# Nanobody mutations at the surface of an Ekhidna LytR/AlgR response regulator

The target was a LytR/AlgR family response regulator transcription factor from Ekhidna sp.

Target sequence: MIRILVVEDEALVAQRLIRFIREGDDHPKEIYHIQSLDAAESYLSNHTVDLLFLDLNLHGKQGFNLLKSFVDKNFHTIIVSAYTDKAIEAFEYGVLDYICKPFTKERIRKALARFSSNGTTGSGSTTHLAVRIKNELKFIPLSEVSYLQAASIYSELVLMNGTKYVYDKPLNSLMQILPEHYKRVHRSYAVDVARIESIVKVKHNTYEVQLTNGHALPISRSIRHELQDLLQMR

Starting nanobody, numbered sequentially along the chain: QVQLVETGGGLVQPGGSLRLSCTASGFTLNYGFLTWYRQAPGKQRELVAVIKAPDDKTNYTDSVRGRFTISRDNTKNMVYLQMNSLKPEDTAVYYCNVFSRSSWGQGTQVTVSS

This is the structural model for those sequences.
């Protein structure tokens, strides 16, 4: 039984969304609809919810305040919005998906499939980074990112296949939204620590981490000492 | 808030056993170097055990090898430390952590005394 809350003030939009949610897969669902942020906040404080569909078109900035109020709660959020420029900010709060209006039945089915594959983790962590390429938003799964590199006032996402994307914030800001298993291993580099295979000496007190995909990154002295303890523990 | 919570400590006689548990709120314990440290009174915090997720490779400090076992349960978002054949020298506050974190939980007290 999946407990779903739909927060949408327009009844016809809510009815269409609920219909697509029911039709999107065969899982048993208990769907509640609330039209205001105040009632939704009260409901989330007093009831267990597995999945939240939140319409950002509820006037003002209060939709993001709802997300902030429940960052420690163990449910997933899918944003439904007419705003394309808010997707990057939404993913900073660890949303599962961001659906632009007008939405289709197929788009809702894809969002439900993401929930079904990750619905038990309860991570609350970011799983995708939104990047802007020309006039389009592209959502890059963190699973495809090999490492992150500082680039002046922005960051580069370096993918496993070598493709690079620009993320429009500096690495310090990006580190604040990345999952706990991401570590800044050097002034210019951050990596998912699970990808660290080994450390190697390159030259005179210069060390690199070897990633499981073959990429190599320089590391700071403090990181070298910490990793030597973990990797060579005796 | 993002927090690590250690539980399972207590008072036990030498030769006894305890199982410590570590949970996290706000993130997962499914990736990276998952660790147990301990700090005895007046001593520095020391690494006790590590498990690397997801491949589950483990390692231990020499003083506990063969007596302690680190493990994890991905479905419960938990890391465990099974402590067998406890000695008075194992008396400490035990902390779990992840390599990438700089902050610590409150820990759980283990006291081994006759």
């Amino acid at each position: 039984m999946i407990r779903i809350l739909v927060v949408e003030d327009e009844a016809l939009v809510a009815q269409r969304l609920i219909r697509f949610i029911r039709e999107g897969d065969d899982h048993p669902k208990e769907i509640y609809h609330i039209q205001s942020l105040d009632a939704a906040e009260s409901y989330l404080s007093n009831h267990t919810v597995d999945l939240l569909f939140l319409d950002l078109n509820l006037h003002g900035k209060q939709g993001f305040n709802l997300l902030k109020s429940f960052v420690d709660k163990n449910f997933h959020t899918i944003i439904v919005s007419a705003y394309t420029d808010k997707a990057i900010e939404a993913f900073e709060y660890g949303v599962l998906d961001y659906i632009c209006k007008p939405f289709t039945k197929e788009r809702i089915r894809k969002a439900l499939a993401r929930f079904s594959s990750n619905g038990t983790t309860g991570s609350g962590s970011t799983t995708h980074l939104a990047v802007r390429i020309k006039n389009e938003l592209k959502f890059i799964p963190l699973s495809e990112v090999s490492y992150l590199q500082a680039a002046s006032i922005y960051s580069e996402l370096v993918l496993m296949n070598g493709t690079k994307y620009v993320y429009d914030k500096p690495l310090n800001s990006l580190m604040q939204i990345l999952p706990e298993h991401y570590k800044r291993v050097h002034r210019s580099y951050a990596v998912d620590v699970a990808r660290i295979e080994s450390i190697v000496k390159v030259k005179h007190n210069t060390y690199e981490v070897q990633l499981t995909n073959g990429h190599a990154l320089p590391i700071s002295r403090s990181i070298r000492h910490e990793l030597q303890d973990l990797l060579q523990m005796r | 808030q993002v927090q690590l919570v250690e539980t399972g400590g207590g008072l036990v006689q030498p030769g006894g056993s305890l199982r410590l548990s570590c949970t996290a709120s706000g993130f997962t314990l499914n990736y990276g170097f998952l660790t147990w440290y301990r700090q005895a009174p007046g001593k520095q915090r020391e690494l006790v055990a590590v498990i690397k997720a997801p491949d589950d490779k483990t390692n231990y400090t020499d003083s506990v090898r063969g007596r302690f076992t680190i493990s994890r349960d991905n479905t419960k978002n938990m890391v465990y430390l099974q402590m067998n054949s406890l000695k008075p020298e194992d008396t400490a506050v035990y902390y779990c952590n992840v390599f990438s974190r700089s902050s610590w939980g409150q820990g759980t007290q283990v006291t081994v005394s006759s």

The structures and binding effects described here, however reasonable they appear, were computed and not measured.

## The CDR loops and the surface around target K183

The first step, Y31Q/S100K, was predicted to impair binding. In the starting nanobody, Y31 of CDR1 lay against target H181 and A194, while S100 of CDR3 touched H181 and K183 and hydrogen-bonded to the E180 backbone. The variant could not be placed reliably on the target. Losing an aromatic ring or bringing a positive charge near target K183 might have been responsible, but the mutations were not separated.

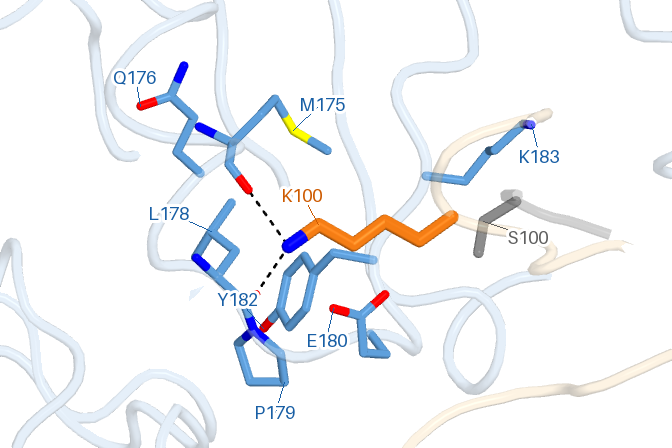
S100K with target residues including E180, Y182 and K183; in all close-ups the old side chain is gray, the new one orange and the target blue. Only one of the repeated predictions is pictured each time, with dashes for its possible hydrogen bonds; only those that persist from model to model count as bonds in the text.

With P54D in CDR2, the nanobody was predicted to bind far worse, and no dependable arrangement of the complex emerged. P54 had made no consistent contact with the target, so the contacts did not explain the result.

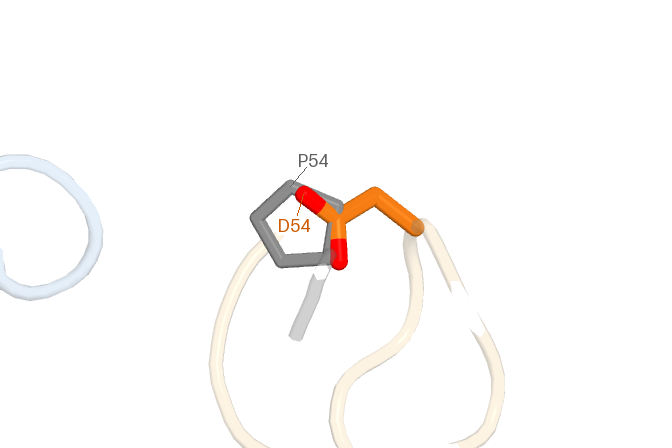
P54D, with no target residue near enough to be drawn.

Predicted affinity fell with F99I in CDR3. The parent's phenylalanine lay among target K183 and the helical residues V193, I223, E226, L227 and L230, and its backbone hydrogen-bonded to K183. The variant's binding position was uncertain. A smaller, β-branched side chain probably covered this largely nonpolar patch less well.

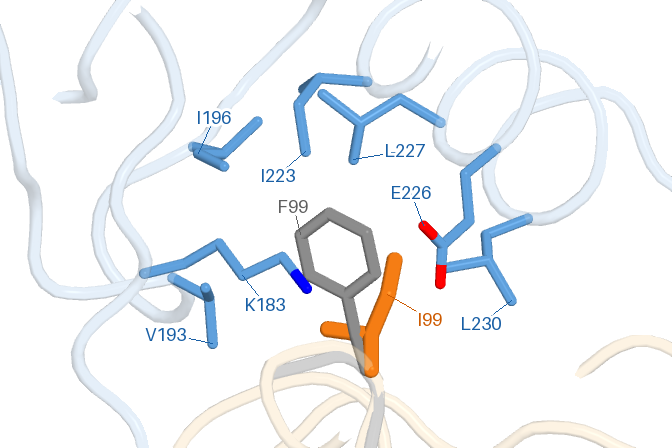
F99I laid onto the parent's pose, with target K183, V193, I223, L227 and L230.

F99L was likewise expected to give a weaker binder, and it too lacked a well-defined pose. Leucine is hydrophobic without being β-branched, so the two results together suggested that the site needed the size or flat face of the ring.

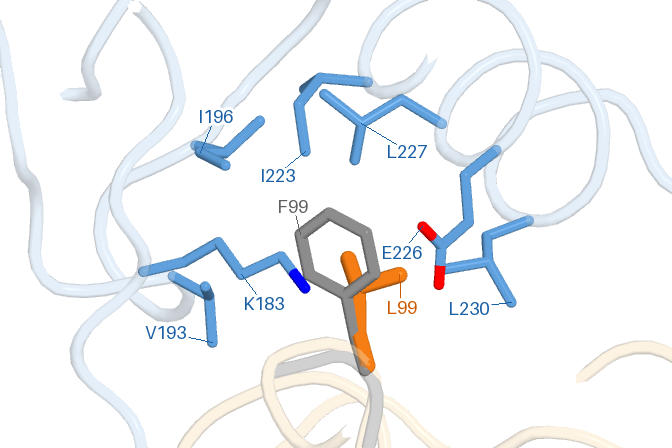
F99L laid onto the parent's pose, with target K183, V193, I223, L227 and L230.

The modelled interface improved greatly with S100P. Proline gave up the serine's hydrogen bond to the target E180 backbone, but kept the contacts with H181 and K183 and also reached V193. Its ring may have offered a better nonpolar fit while stiffening CDR3 next to F99. This design became the parent.

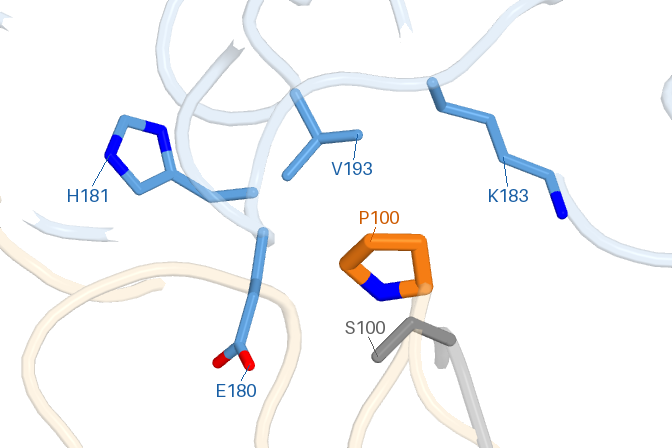
S100P with target E180, H181, K183 and V193, the old binder laid onto the new pose.

The next step, P100A, was predicted to impair binding severely. Alanine still touched target H181 but no longer reached K183 or V193. A small nonpolar group was apparently no substitute for the shape or rigidity of proline.

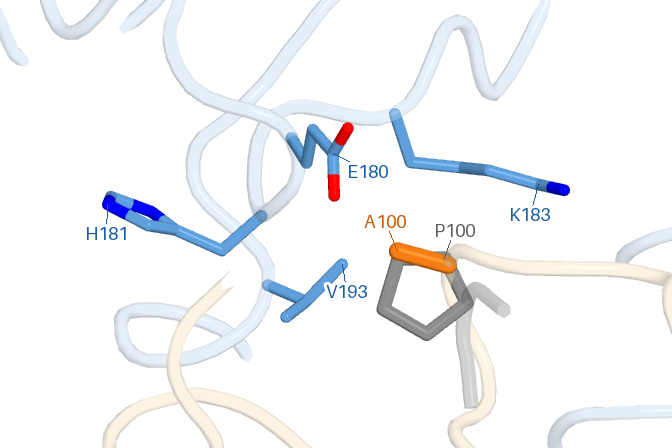
P100A with target E180, H181, K183 and V193.

## CDR1, CDR2 and the target segments at E180 and V193–I196

G26Q/F27L in CDR1 left predicted binding about the same. Q26 grazed target E180, which the glycine had not steadily touched, and L27 rested against E180 where the phenylalanine had only brushed it. Such contacts with a charged loop residue seemed to add little, and the parent was retained.

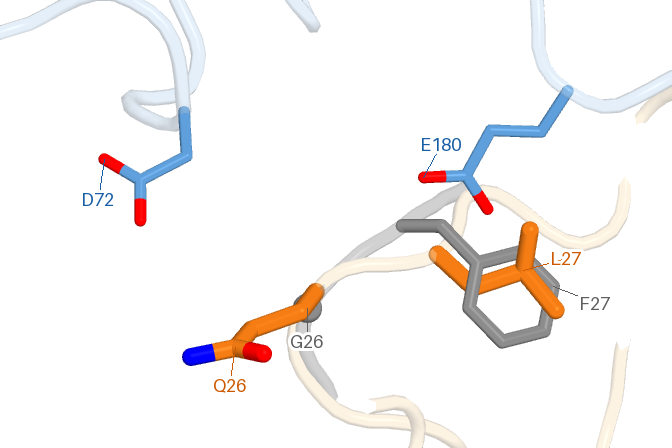
G26Q/F27L with target D72 and E180, the old binder laid onto the new pose.

P54D, now made on the S100P parent, produced no appreciable change in predicted affinity. The aspartate sat against target A194, which the proline had scarcely reached. Elsewhere, nanobody Y31 gained contact and a hydrogen bond with target E180, while nanobody R101 lost its packing against that residue. These shifts may have offset one another, and the mutation was not kept.

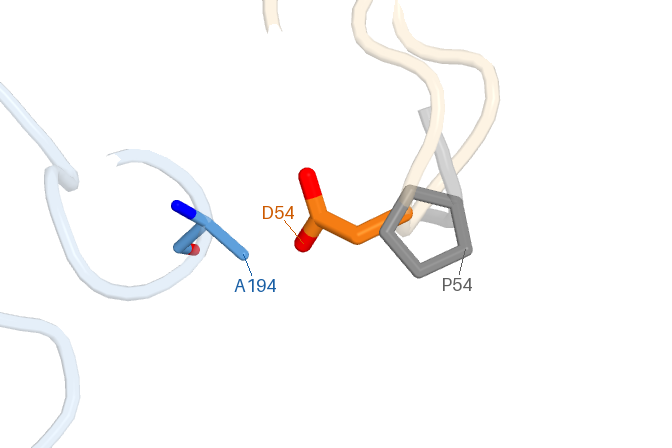
P54D with target A194.

The CDR2 pair K52R/D55S was predicted to bind better. K52 had touched target A194 and hydrogen-bonded to the backbone of A194 and I196, whereas R52 bonded to the backbone of V193 and I196. Arginine's broad guanidinium group is well suited to bridging carbonyl oxygens, which may explain the gain. Position 55 had no steady contact before or after, but an effect of removing its charge could not be excluded. Both mutations were carried forward.

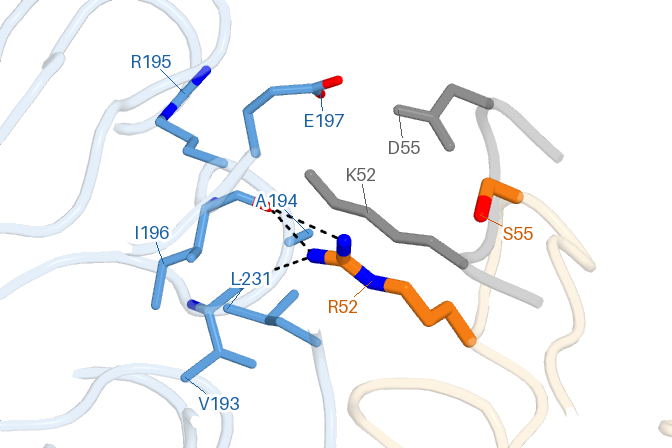
K52R/D55S with target V193, A194, R195, I196 and E197.

With R52I, the modelled interface deteriorated sharply. The isoleucine side chain cannot donate hydrogen bonds, and it made no lasting contact where arginine had held the backbone of target V193 and I196. This single mutation pointed to a need for a long donor at position 52.

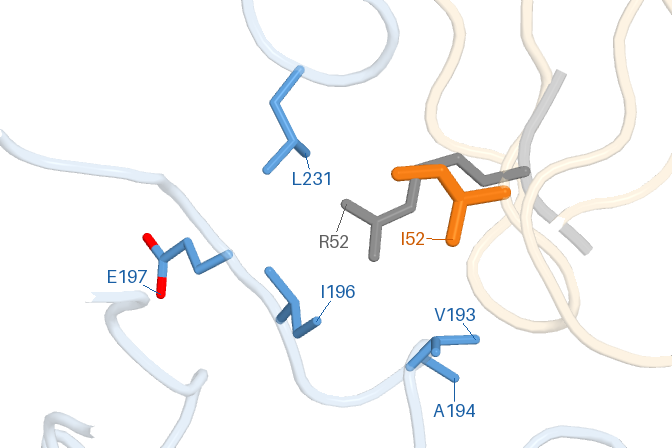
R52I with target V193, A194, I196 and E197.

## CDR3 and the periphery of the interface

P100K was expected to give a much weaker binder. Lysine lost the proline's contacts with target H181, K183 and V193 and lay against I223 instead, while nanobody V50 picked up contact with target L230. A flexible, positive side chain probably suited the site beside target K183 poorly, and, like alanine, it lacked proline's backbone constraint.

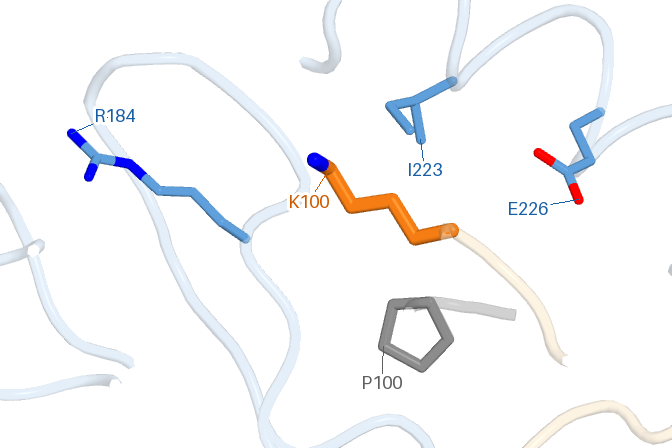
P100K with target R184, I223 and E226, the old binder laid onto the new pose.

Predicted binding was essentially unchanged by L29F in CDR1. Neither side chain consistently met the target, so the larger ring presumably had nothing to engage. The parent kept its leucine.

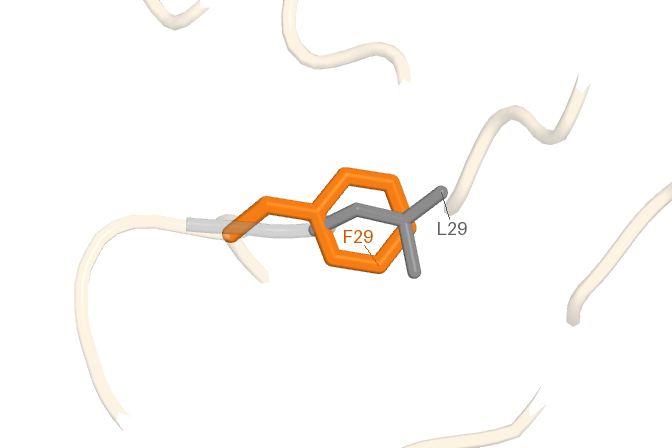
L29F, with no target residue near enough to be drawn.

Predicted affinity fell steeply with T28Y/R52G, and the nanobody no longer had a reliable placement. T28 in CDR1 had made no regular contact, whereas glycine removed the side chain that bonded to the backbone of target V193 and I196. Given the R52I result, this loss was the likelier cause, although the tyrosine was not tested alone.

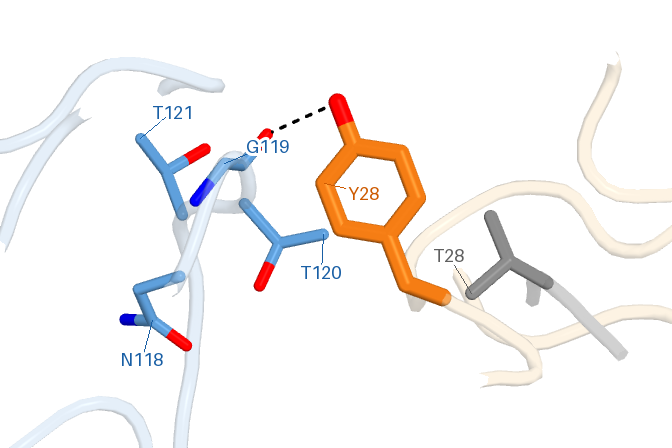
T28Y with target N118, G119, T120 and T121.

## CDR2 and the target helices

On the parent carrying K52R/D55S/S100P, P54D was predicted to improve binding. The aspartate again settled against target A194, and nanobody Y31 gained contact and a hydrogen bond with target E180. Nanobody R101 lost its packing against E180, as did nanobody F33 against target L227.

These changes closely resembled those seen when the same mutation was neutral, so they did not account for the different outcome. One possibility was that an aspartate at 54 was easier to accommodate once the neighbouring D55 was gone. The variant became the parent.

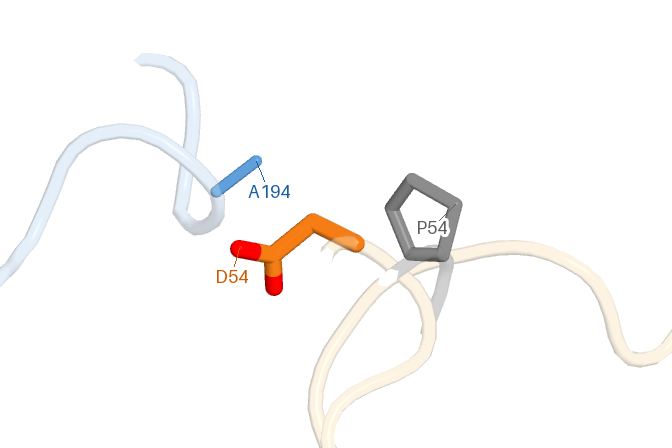
P54D with target A194.

G32E/R52Y was predicted to bind far worse, and its position on the target could not be established. In the parent, R52 hydrogen-bonded to the backbone of target V193, A194 and I196, an arrangement that a tyrosine hydroxyl was unlikely to reproduce. G32 in CDR1 lay just within reach of target V193, so a glutamate may also have crowded that surface. The two effects could not be distinguished.

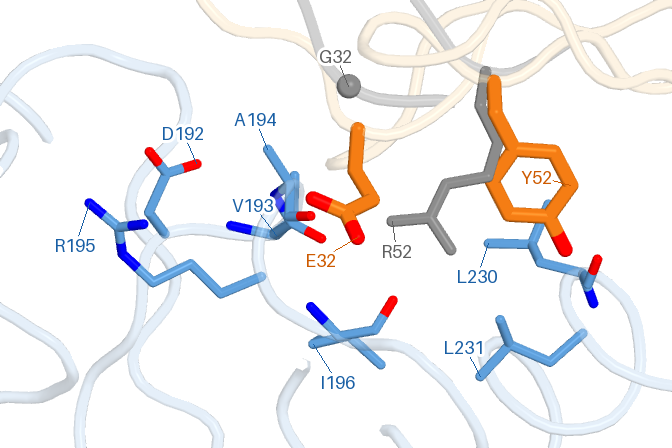
G32E/R52Y laid onto the parent's pose, with target D192, V193, A194, R195 and I196.

With V50L in CDR2, the modelled interface was neither clearly better nor worse. Leucine kept the valine's contact with target M233 and extended to L230. This hydrophobic patch appeared to accept the larger side chain without rewarding it, and the mutation was not adopted.

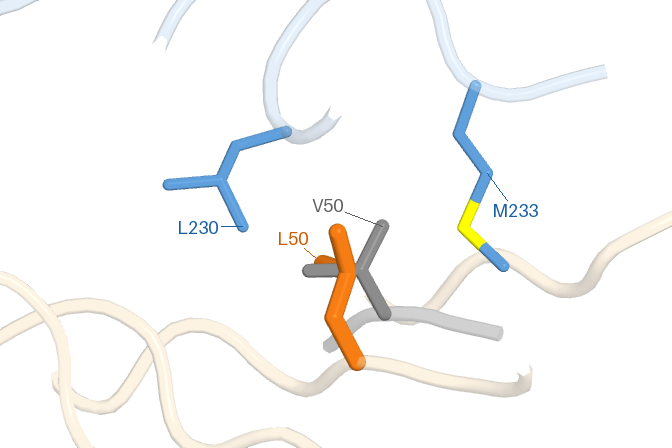
V50L with target L230 and M233.

## The complete interface

The best design carried K52R/P54D/D55S/S100P. It had a confidently modelled interface and was predicted to bind far better than the starting nanobody.

Final sequence: QVQLVETGGGLVQPGGSLRLSCTASGFTLNYGFLTWYRQAPGKQRELVAVIRADSDKTNYTDSVRGRFTISRDNTKNMVYLQMNSLKPEDTAVYYCNVFPRSSWGQGTQVTVSS

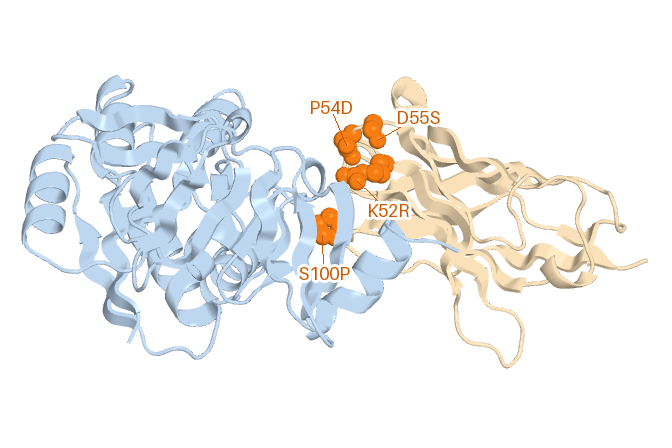
The final complex, with the target pale blue, the nanobody pale orange and the side chains that differ from the start shown as orange spheres.

The predictions favored a binder that paired close nonpolar packing in CDR3 with hydrogen bonds from CDR2 to the target backbone. Position 99 called for an aromatic ring against target K183, V193, E226, L227 and L230. Position 100 favored proline against H181, K183 and V193, and this was the largest predicted gain from a single mutation. Position 52 needed a long hydrogen-bond donor for the backbone of V193, A194 and I196, with arginine present in the best design. Aspartate at 54, beside target A194, helped only once K52R/D55S was in place.

Around this core, nanobody Y31 hydrogen-bonded to target E180 and nanobody R101 formed a salt bridge with it. Nanobody F33, L47, V50 and N59 covered the hydrophobic stretch formed by target L230, L231 and M233, and framework residues T61 and D62 bonded to the R234 backbone. Of these supporting positions, only 50 was varied alone, and it accepted valine or leucine.

The predictions argued against isoleucine or leucine at 99, against serine, alanine or lysine at 100, and against side chains at 52 that cannot maintain the backbone bonds. They offered no clear reward for added bulk at 29 or 50, and they favored judging a peripheral mutation such as P54D only in the sequence that will carry it.